Scientist: The target is a P-II family nitrogen regulator, and the binder is a nanobody.

Target sequence: MKLIIAIIRPEKLPDVKKALLDADVFRMTASNCIGSGEQKGYLEEYRGVIHEVRLLKKVRLEMAVNDSFVKTTVDAIIQGARTGSIGDGKIFILPLEEAIRIRTGERGVNAIGGASKEASKIQKKKPVEDRSMPGG

Starting nanobody: QVQLAESGGGLVQPGGSLRLSCSASGGDFIAYTMGWYRQAPGKQRELVASIFAGKEGATNYADSVKGRFTISRDNVEKRVYLEMNNLKPEDTAVYYCNALKSGVDYWGQGTQVTVSS

Modelled complex:
Amino acid sequence: MKLIIAIIRPEKLPDVKKALLDADVFRMTASNCIGSGEQKGYLEEYRGVIHEVRLLKKVRLEMAVNDSFVKTTVDAIIQGARTGSIGDGKIFILPLEEAIRIRTGERGVNAIGGASKEASKIQKKKPVEDRSMPGG
Amino acid sequence: QVQLAESGGGLVQPGGSLRLSCSASGGDFIAYTMGWYRQAPGKQRELVASIFAGKEGATNYADSVKGRFTISRDNVEKRVYLEMNNLKPEDTAVYYCNALKSGVDYWGQGTQVTVSS
């Protein structure tokens, strides 16, 4: 099990979501954030003094996936988020020691297994329309 | 390893059309995310269009080409295409076919597209 964290341009979120759906990755959490990308932001002037404002808006995505989905999840994020320009963001892949479904107490692969189990088998049966979290 | 070969580049007048083709050999083509990038002299290589792996892959386009360019893939013939319509002088560049799998990029040799009156 891995926790995948992606920091992306806010305007790329729709494209990344579309690519993740095609990769059968249905579970994600998104949050708005601000961060320093390239050690510079924009300049502003106050009383004739110019200074640098260093924080830019970003979106942080979190996805818990089984190991078999890591590579396709990475490819989906890259495909949706990449422009080729500085500021495209980063993907962090962390080991996930444990996952627990709050509703049922299920642990590990079963706590995150809905999309990963069915997608790792063969073909997709239905589009994701209204499920934000299988079992959770 | 996948090997990529582009074709269909050339000289065209503004407002004209071209169709780029990329053939892929080696590897499991359907498992690759395919794309077109371009690089003009003195500029960075930029994404033009991409299409995700699989039968019904999601597409992504640079804002500068939306509505004018269309990416598609043929998983039987192992080809990816870029239909370029209403071409502008700004579209002049070397166009590269790209394949992505497991975070690793593979590149073709490039084909020149020149849009000039």

Where is the site?

Colleague: It spans two target helices, around Lys12 to Ala23 and Lys71 to Ala81, and the loop from Arg82 to Gly84. Numbering is sequential along each chain, not by an antibody scheme. Every structure and binding outcome here is predicted, and none is measured.

Scientist: Binder Ser50 in CDR2 hydrogen-bonds to target Gln79, and Leu100 in CDR3 rests on target Asp75 and Ile78. What happens to binding with Ser50Asp + Leu100Val?

Colleague: Predicted binding falls sharply, with no reliable pose. An enclosed charge or a shortened hydrophobic side chain could be responsible. The starting design remains our reference, the best so far.

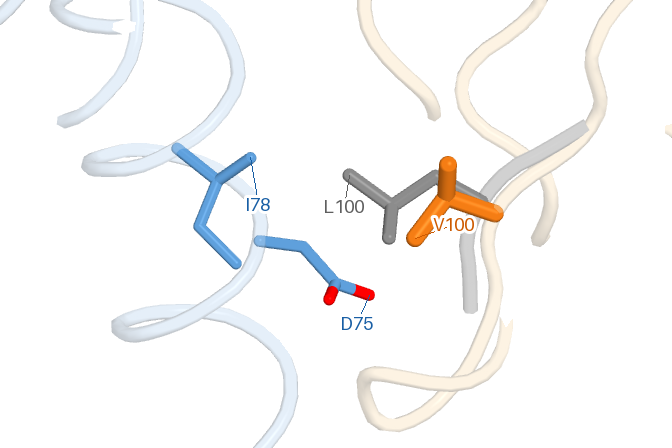
Leu100Val overlaid on the earlier pose near Asp75 and Ile78, with the old side chain gray, the new one orange and target residues blue. These views use one predicted model apiece and draw its polar contacts as dashes; only those that persist from model to model count as bonds in the text.

Scientist: Phe52 in CDR2 lies against target Asp22, Ala23, Asp75, Ala76 and Gln79. True or false: Phe52Trp costs binding.

Colleague: True, the predicted loss is large. No convincing complex forms, perhaps because tryptophan is too bulky for this spot between the helices.

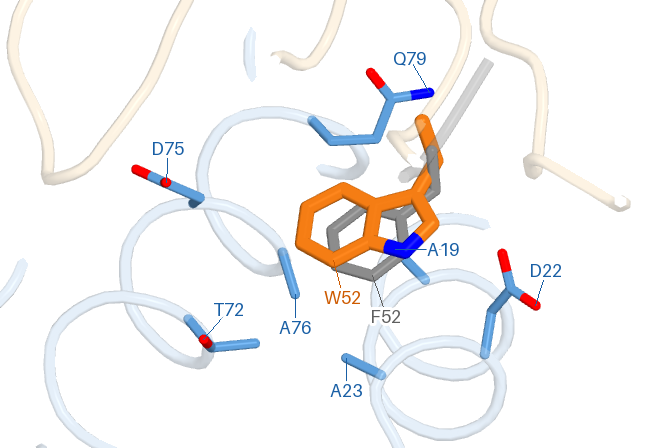
Phe52Trp with target Asp22, Ala23, Asp75, Ala76 and Gln79.

Scientist: Thr33 in CDR1 sits against target Gln79. How does Thr33Ser compare with the reference?

Colleague: It is predicted to bind better and becomes the reference. Ser33 only grazes Gln79, but binder Ser50 gains a hydrogen bond to that residue's backbone, Asn60 gains one to target Lys12, and Ala58 meets target Ala19. Binder Thr59 loses its backbone bond to Lys18. Removing a methyl may let the surfaces settle differently.

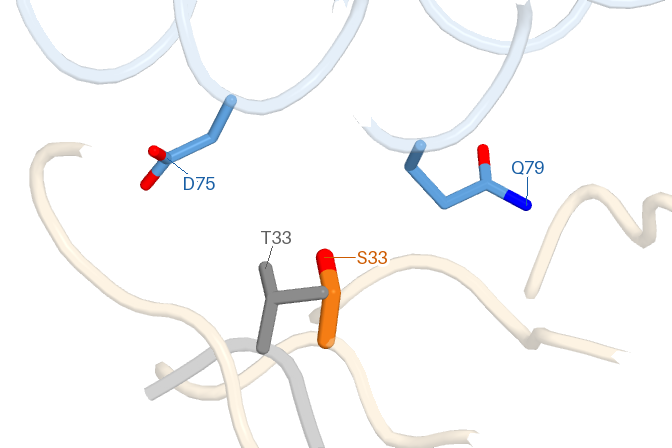
Thr33Ser with target Asp75 and Gln79.

Scientist: Rank Phe52Ile, which replaces the ring touching both target helices, against the reference. Which binds more strongly?

Colleague: Neither; they look equivalent in the predictions, so Phe52 stays. Isoleucine contacts target Ala19 and Asp22, suggesting that a smaller hydrophobic group can do the job.

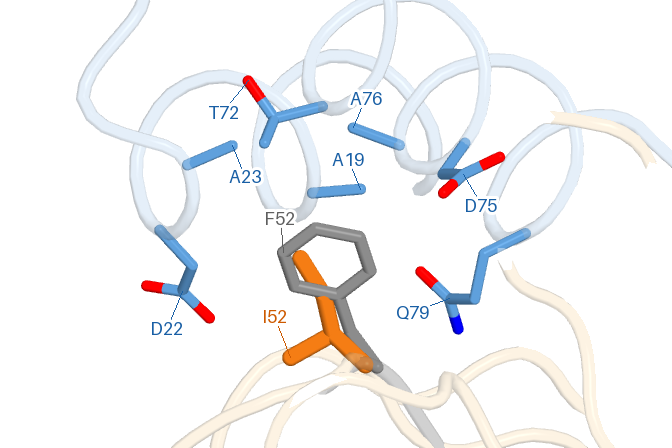
Phe52Ile with target Ala19, Asp22, Ala23 and Gln79.

Scientist: Thr59 in CDR2 now skims target Asp15 and Gln79, while Asp105 in CDR3 forms a salt bridge with target Arg82. What does Thr59Lys + Asp105Asn do?

Colleague: Predicted binding drops steeply, and the pose is uncertain. Neutral asparagine cannot keep the salt bridge, but the lysine may contribute too.

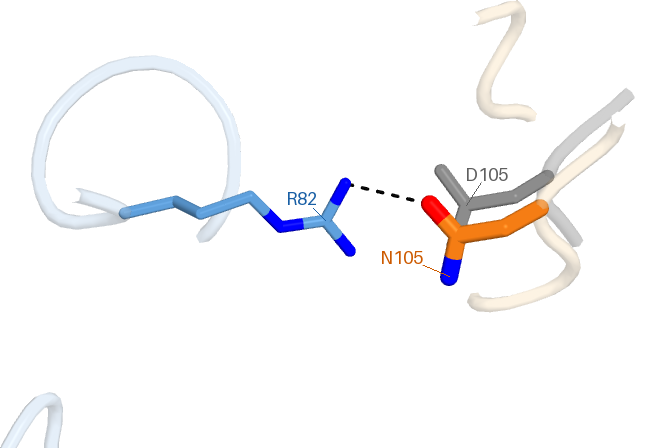
Asp105Asn with target Arg82.

Scientist: Lys101 in CDR3 only brushes target Asp75. True or false: Lys101Asn weakens binding.

Colleague: True, the model has it binding less well. Asn101 hydrogen-bonds to target Lys71, as does the backbone of binder Ala31. However, binder Leu47 loses its packing on target Thr83, and Ser50 its bond to the Gln79 backbone. Gains at one end seem to come at the other's expense.

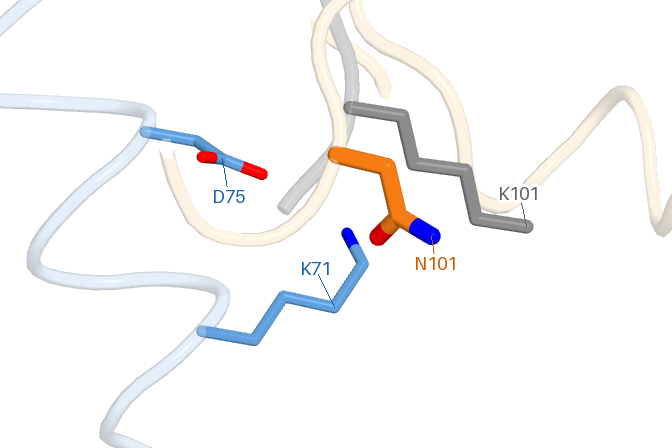
Lys101Asn with target Lys71 and Asp75.

Scientist: How does the binder compare after Phe52Arg, where the ring lies beside target Asp22 and Asp75?

Colleague: It is expected to bind far worse, with no dependable pose. Despite those acids, the spot between target Ala23 and Ala76 probably suits a nonpolar group better than a long, charged one.

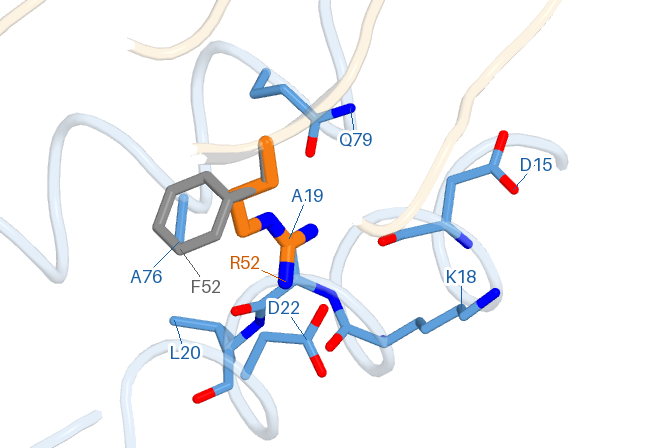
Phe52Arg overlaid on the earlier pose near target Lys18, Ala19, Asp22, Ala76 and Gln79.

Scientist: Rank Thr59Asn against the reference, whose threonine makes glancing contact with target Asp15 and Gln79.

Colleague: The reference is predicted to be much stronger. Asn59 just grazes target Lys18, and the contacts don't explain so large a loss. Threonine's branched side chain may help shape CDR2.

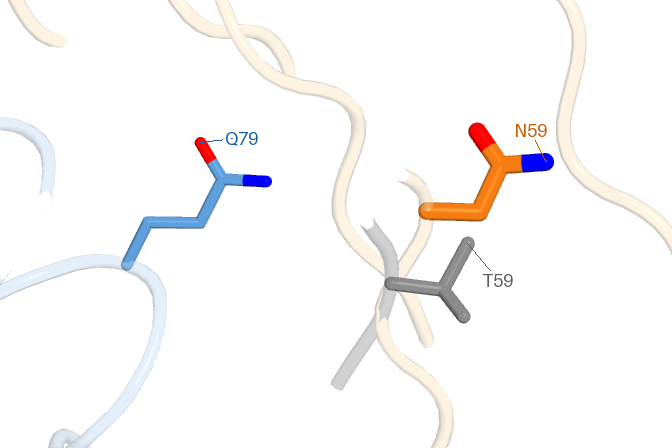
Thr59Asn with target Gln79.

Scientist: Suppose we introduce Phe52Thr + Asp105Asn, changing the ring between the target helices and the partner of target Arg82. What happens?

Colleague: Computed binding decreases greatly, leaving no trustworthy pose. The design gives up both hydrophobic surface and a charge pair, and their effects can't be separated.

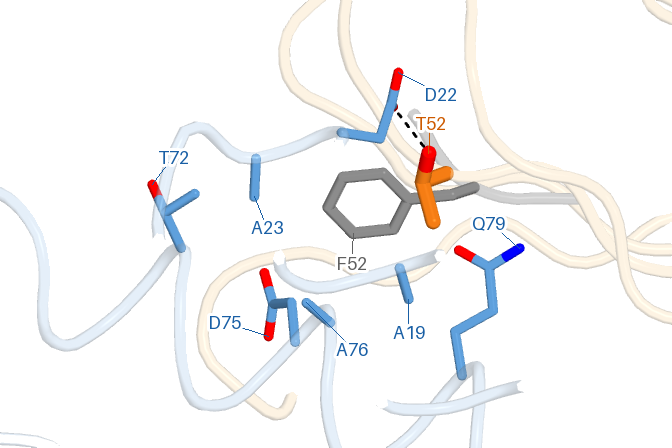
Phe52Thr with target Asp22, Ala23, Asp75, Ala76 and Gln79.

Scientist: Ser102 in CDR3 leans on target Lys71, and its backbone hydrogen-bonds to target Asp75. True or false: Ser102Asp costs binding.

Colleague: False; it gains predicted binding and becomes the reference. Asp102 keeps those contacts and adds a salt bridge with Lys71, which apparently outweighs sitting near Asp75's negative charge.

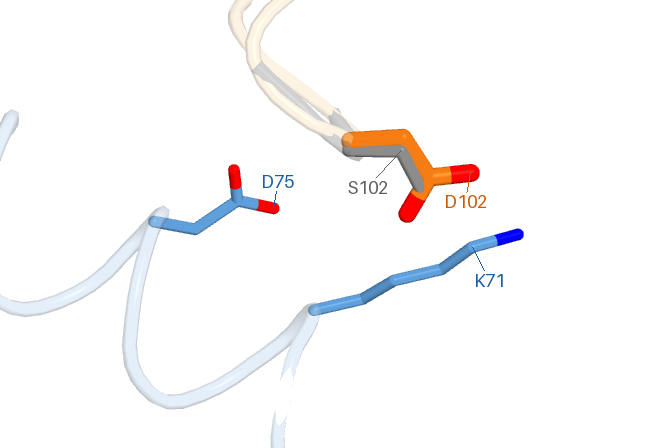
Ser102Asp with target Lys71 and Asp75.

Scientist: How does Thr59Glu compare, given threonine's light contact with target Asp15 and Gln79?

Colleague: It binds worse in the prediction. Glu59 merely skims target Asp15, Lys18 and Gln79, while binder Asn60 loses a hydrogen bond to the target's Arg82 backbone. Again, position 59 may matter through its neighbours.

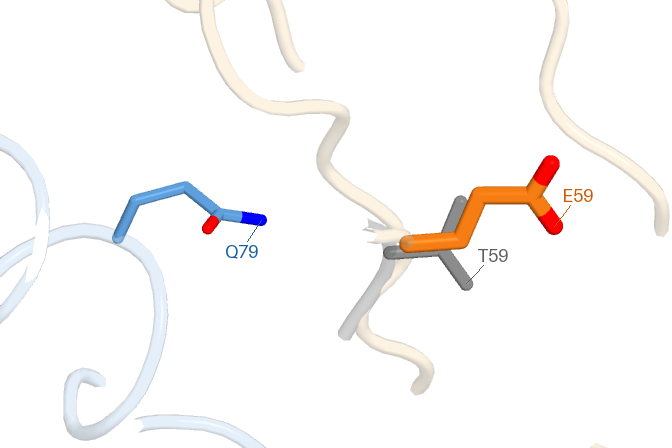
Thr59Glu with target Gln79.

Scientist: Ser50 hydrogen-bonds to target Gln79, and the backbone of Gly103 in CDR3 to target Asp75. Which is stronger, Ser50Tyr + Gly103Tyr or the reference?

Colleague: The reference, by a wide predicted margin. The variant has no credible pose. Either large ring could crowd a place where a small residue approaches the helix closely.

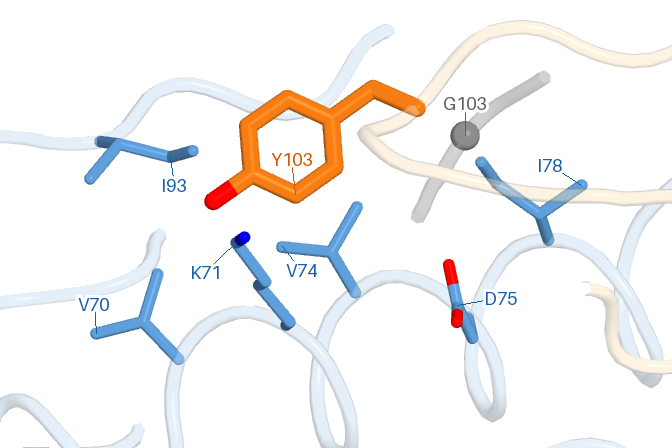
Gly103Tyr with target Lys71, Val74, Asp75 and Ile78.

Scientist: Ile51 in CDR2 has only marginal contact with target Gln79. What happens with Ile51Val?

Colleague: Predicted binding stays about level, and Ile51 is kept. Valine is just as peripheral, so the missing carbon probably matters little.

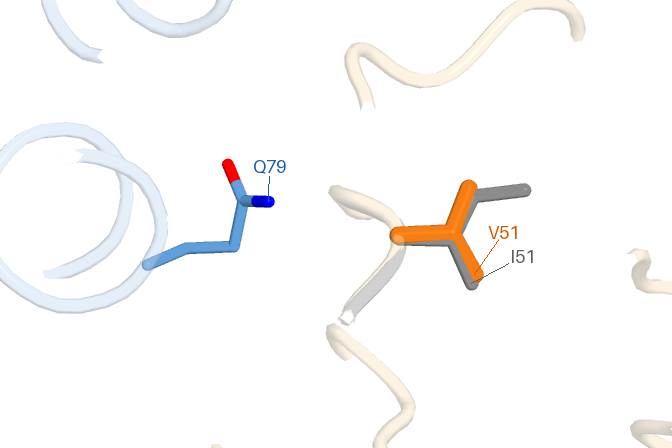
Ile51Val with target Gln79.

Scientist: Ala58 in CDR2 nestles against target Lys18 and Ala19, with backbone bonds to Asp22 and Gln79. Asp105 pairs with target Arg82. True or false: Ala58Thr + Asp105Phe loses binding.

Colleague: True, predicted binding falls. Thr58 adds a hydrogen bond to Asp22, Phe105 lies against target Ile78 and Arg82, and binder Lys55 pairs with target Asp24. But the Arg82 salt bridge goes, along with bonds from binder Ser50 and Asn60 to the target backbone. The new contacts seemingly don't compensate, though neither edit can be singled out.

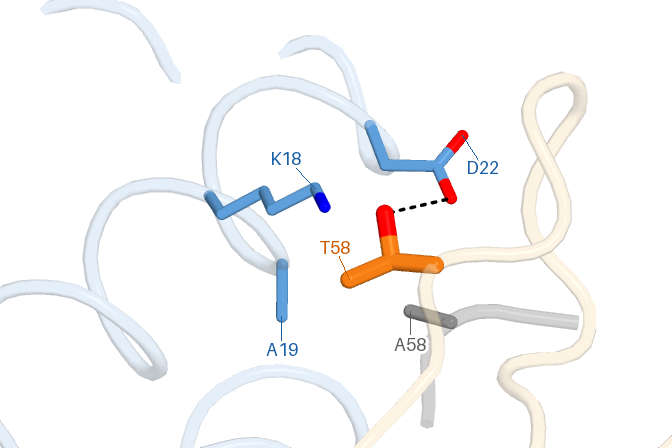
Ala58Thr with target Lys18, Ala19 and Asp22.

Scientist: Asp102 pairs with target Lys71 and sits close to target Asp75. How does Asp102Arg compare?

Colleague: It is modelled as binding far worse. The backbone bond to Asp75 survives, but a positive charge now faces Lys71. With aspartate ahead of serine and arginine well behind, Lys71 appears to set the charge preference.

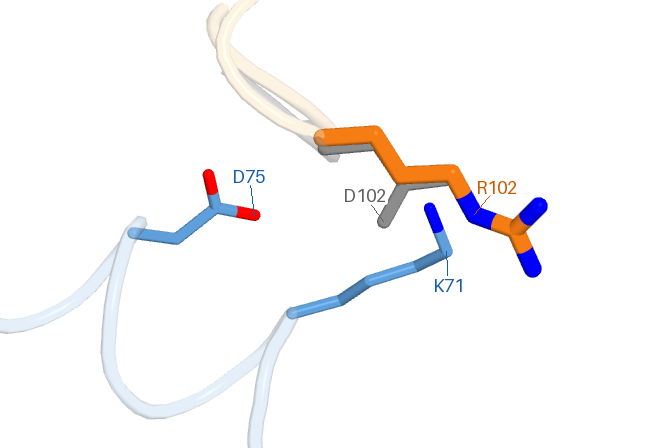
Asp102Arg with target Lys71 and Asp75.

Scientist: Glu56 in CDR2 grazes target Asp22, and Gly103 bonds through its backbone to target Asp75. Rank Glu56Ala + Gly103Ala against the reference.

Colleague: The variant is predicted to be stronger and becomes the reference. Both contacts persist. Removing an acid near Asp22 may ease repulsion, and alanine may stiffen CDR3, but neither edit appears alone, so the credit is unassigned.

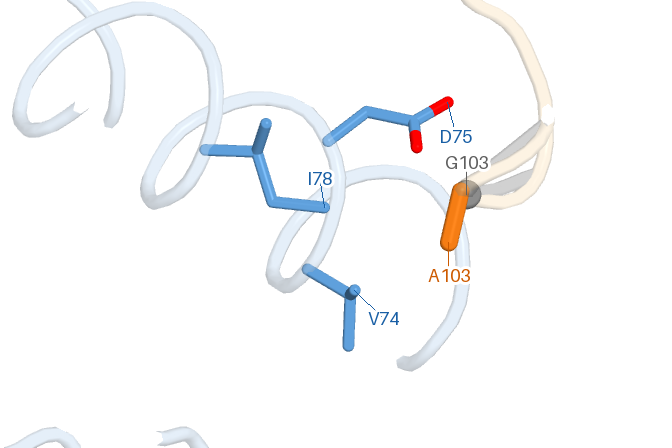
Gly103Ala with target Val74, Asp75 and Ile78.

Scientist: Which design is best overall?

Colleague: That one, carrying Thr33Ser + Glu56Ala + Ser102Asp + Gly103Ala. It has a confidently modelled interface and is predicted to bind far better than the start.

Final nanobody: QVQLAESGGGLVQPGGSLRLSCSASGGDFIAYSMGWYRQAPGKQRELVASIFAGKAGATNYADSVKGRFTISRDNVEKRVYLEMNNLKPEDTAVYYCNALKDAVDYWGQGTQVTVSS

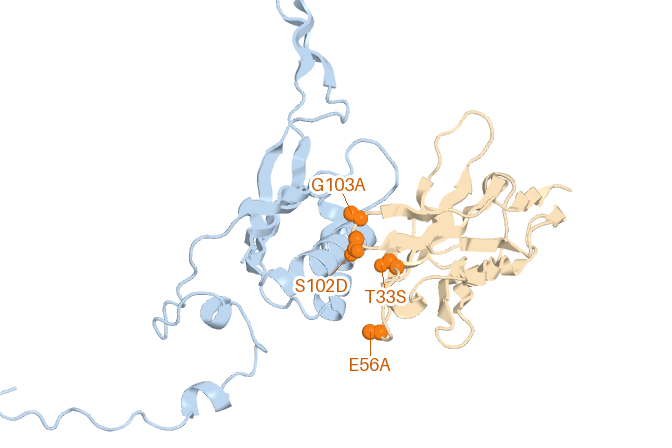
The final complex, with the target pale blue, the binder pale orange and side chains that differ from the start as orange spheres.

Scientist: So what does this target want from a binder?

Colleague: The predictions favor small residues around target Gln79: serine at binder positions 33 and 50, and alanine at 58. Between the helices, position 52 suits a moderately sized hydrophobe, phenylalanine or isoleucine. They also favor aspartates at 102 and 105, facing target Lys71 and Arg82, though 105 only ever changes alongside another edit.

The best design keeps binder Tyr37 on target Arg82, Leu47 on Thr83 and Leu100 on Ile78. Its Asn60 bonds to target Lys12 and the backbone around Gly80, while the CDR3 backbone holds target Asp75. Alanines at 56 and 103 are favored as a pair.

The predictions argue against tryptophan or arginine at 52, a positive charge at 102, and tyrosines at 50 and 103 together. They also favor leaving Thr59 and Lys101 in place, little as those residues touch the target.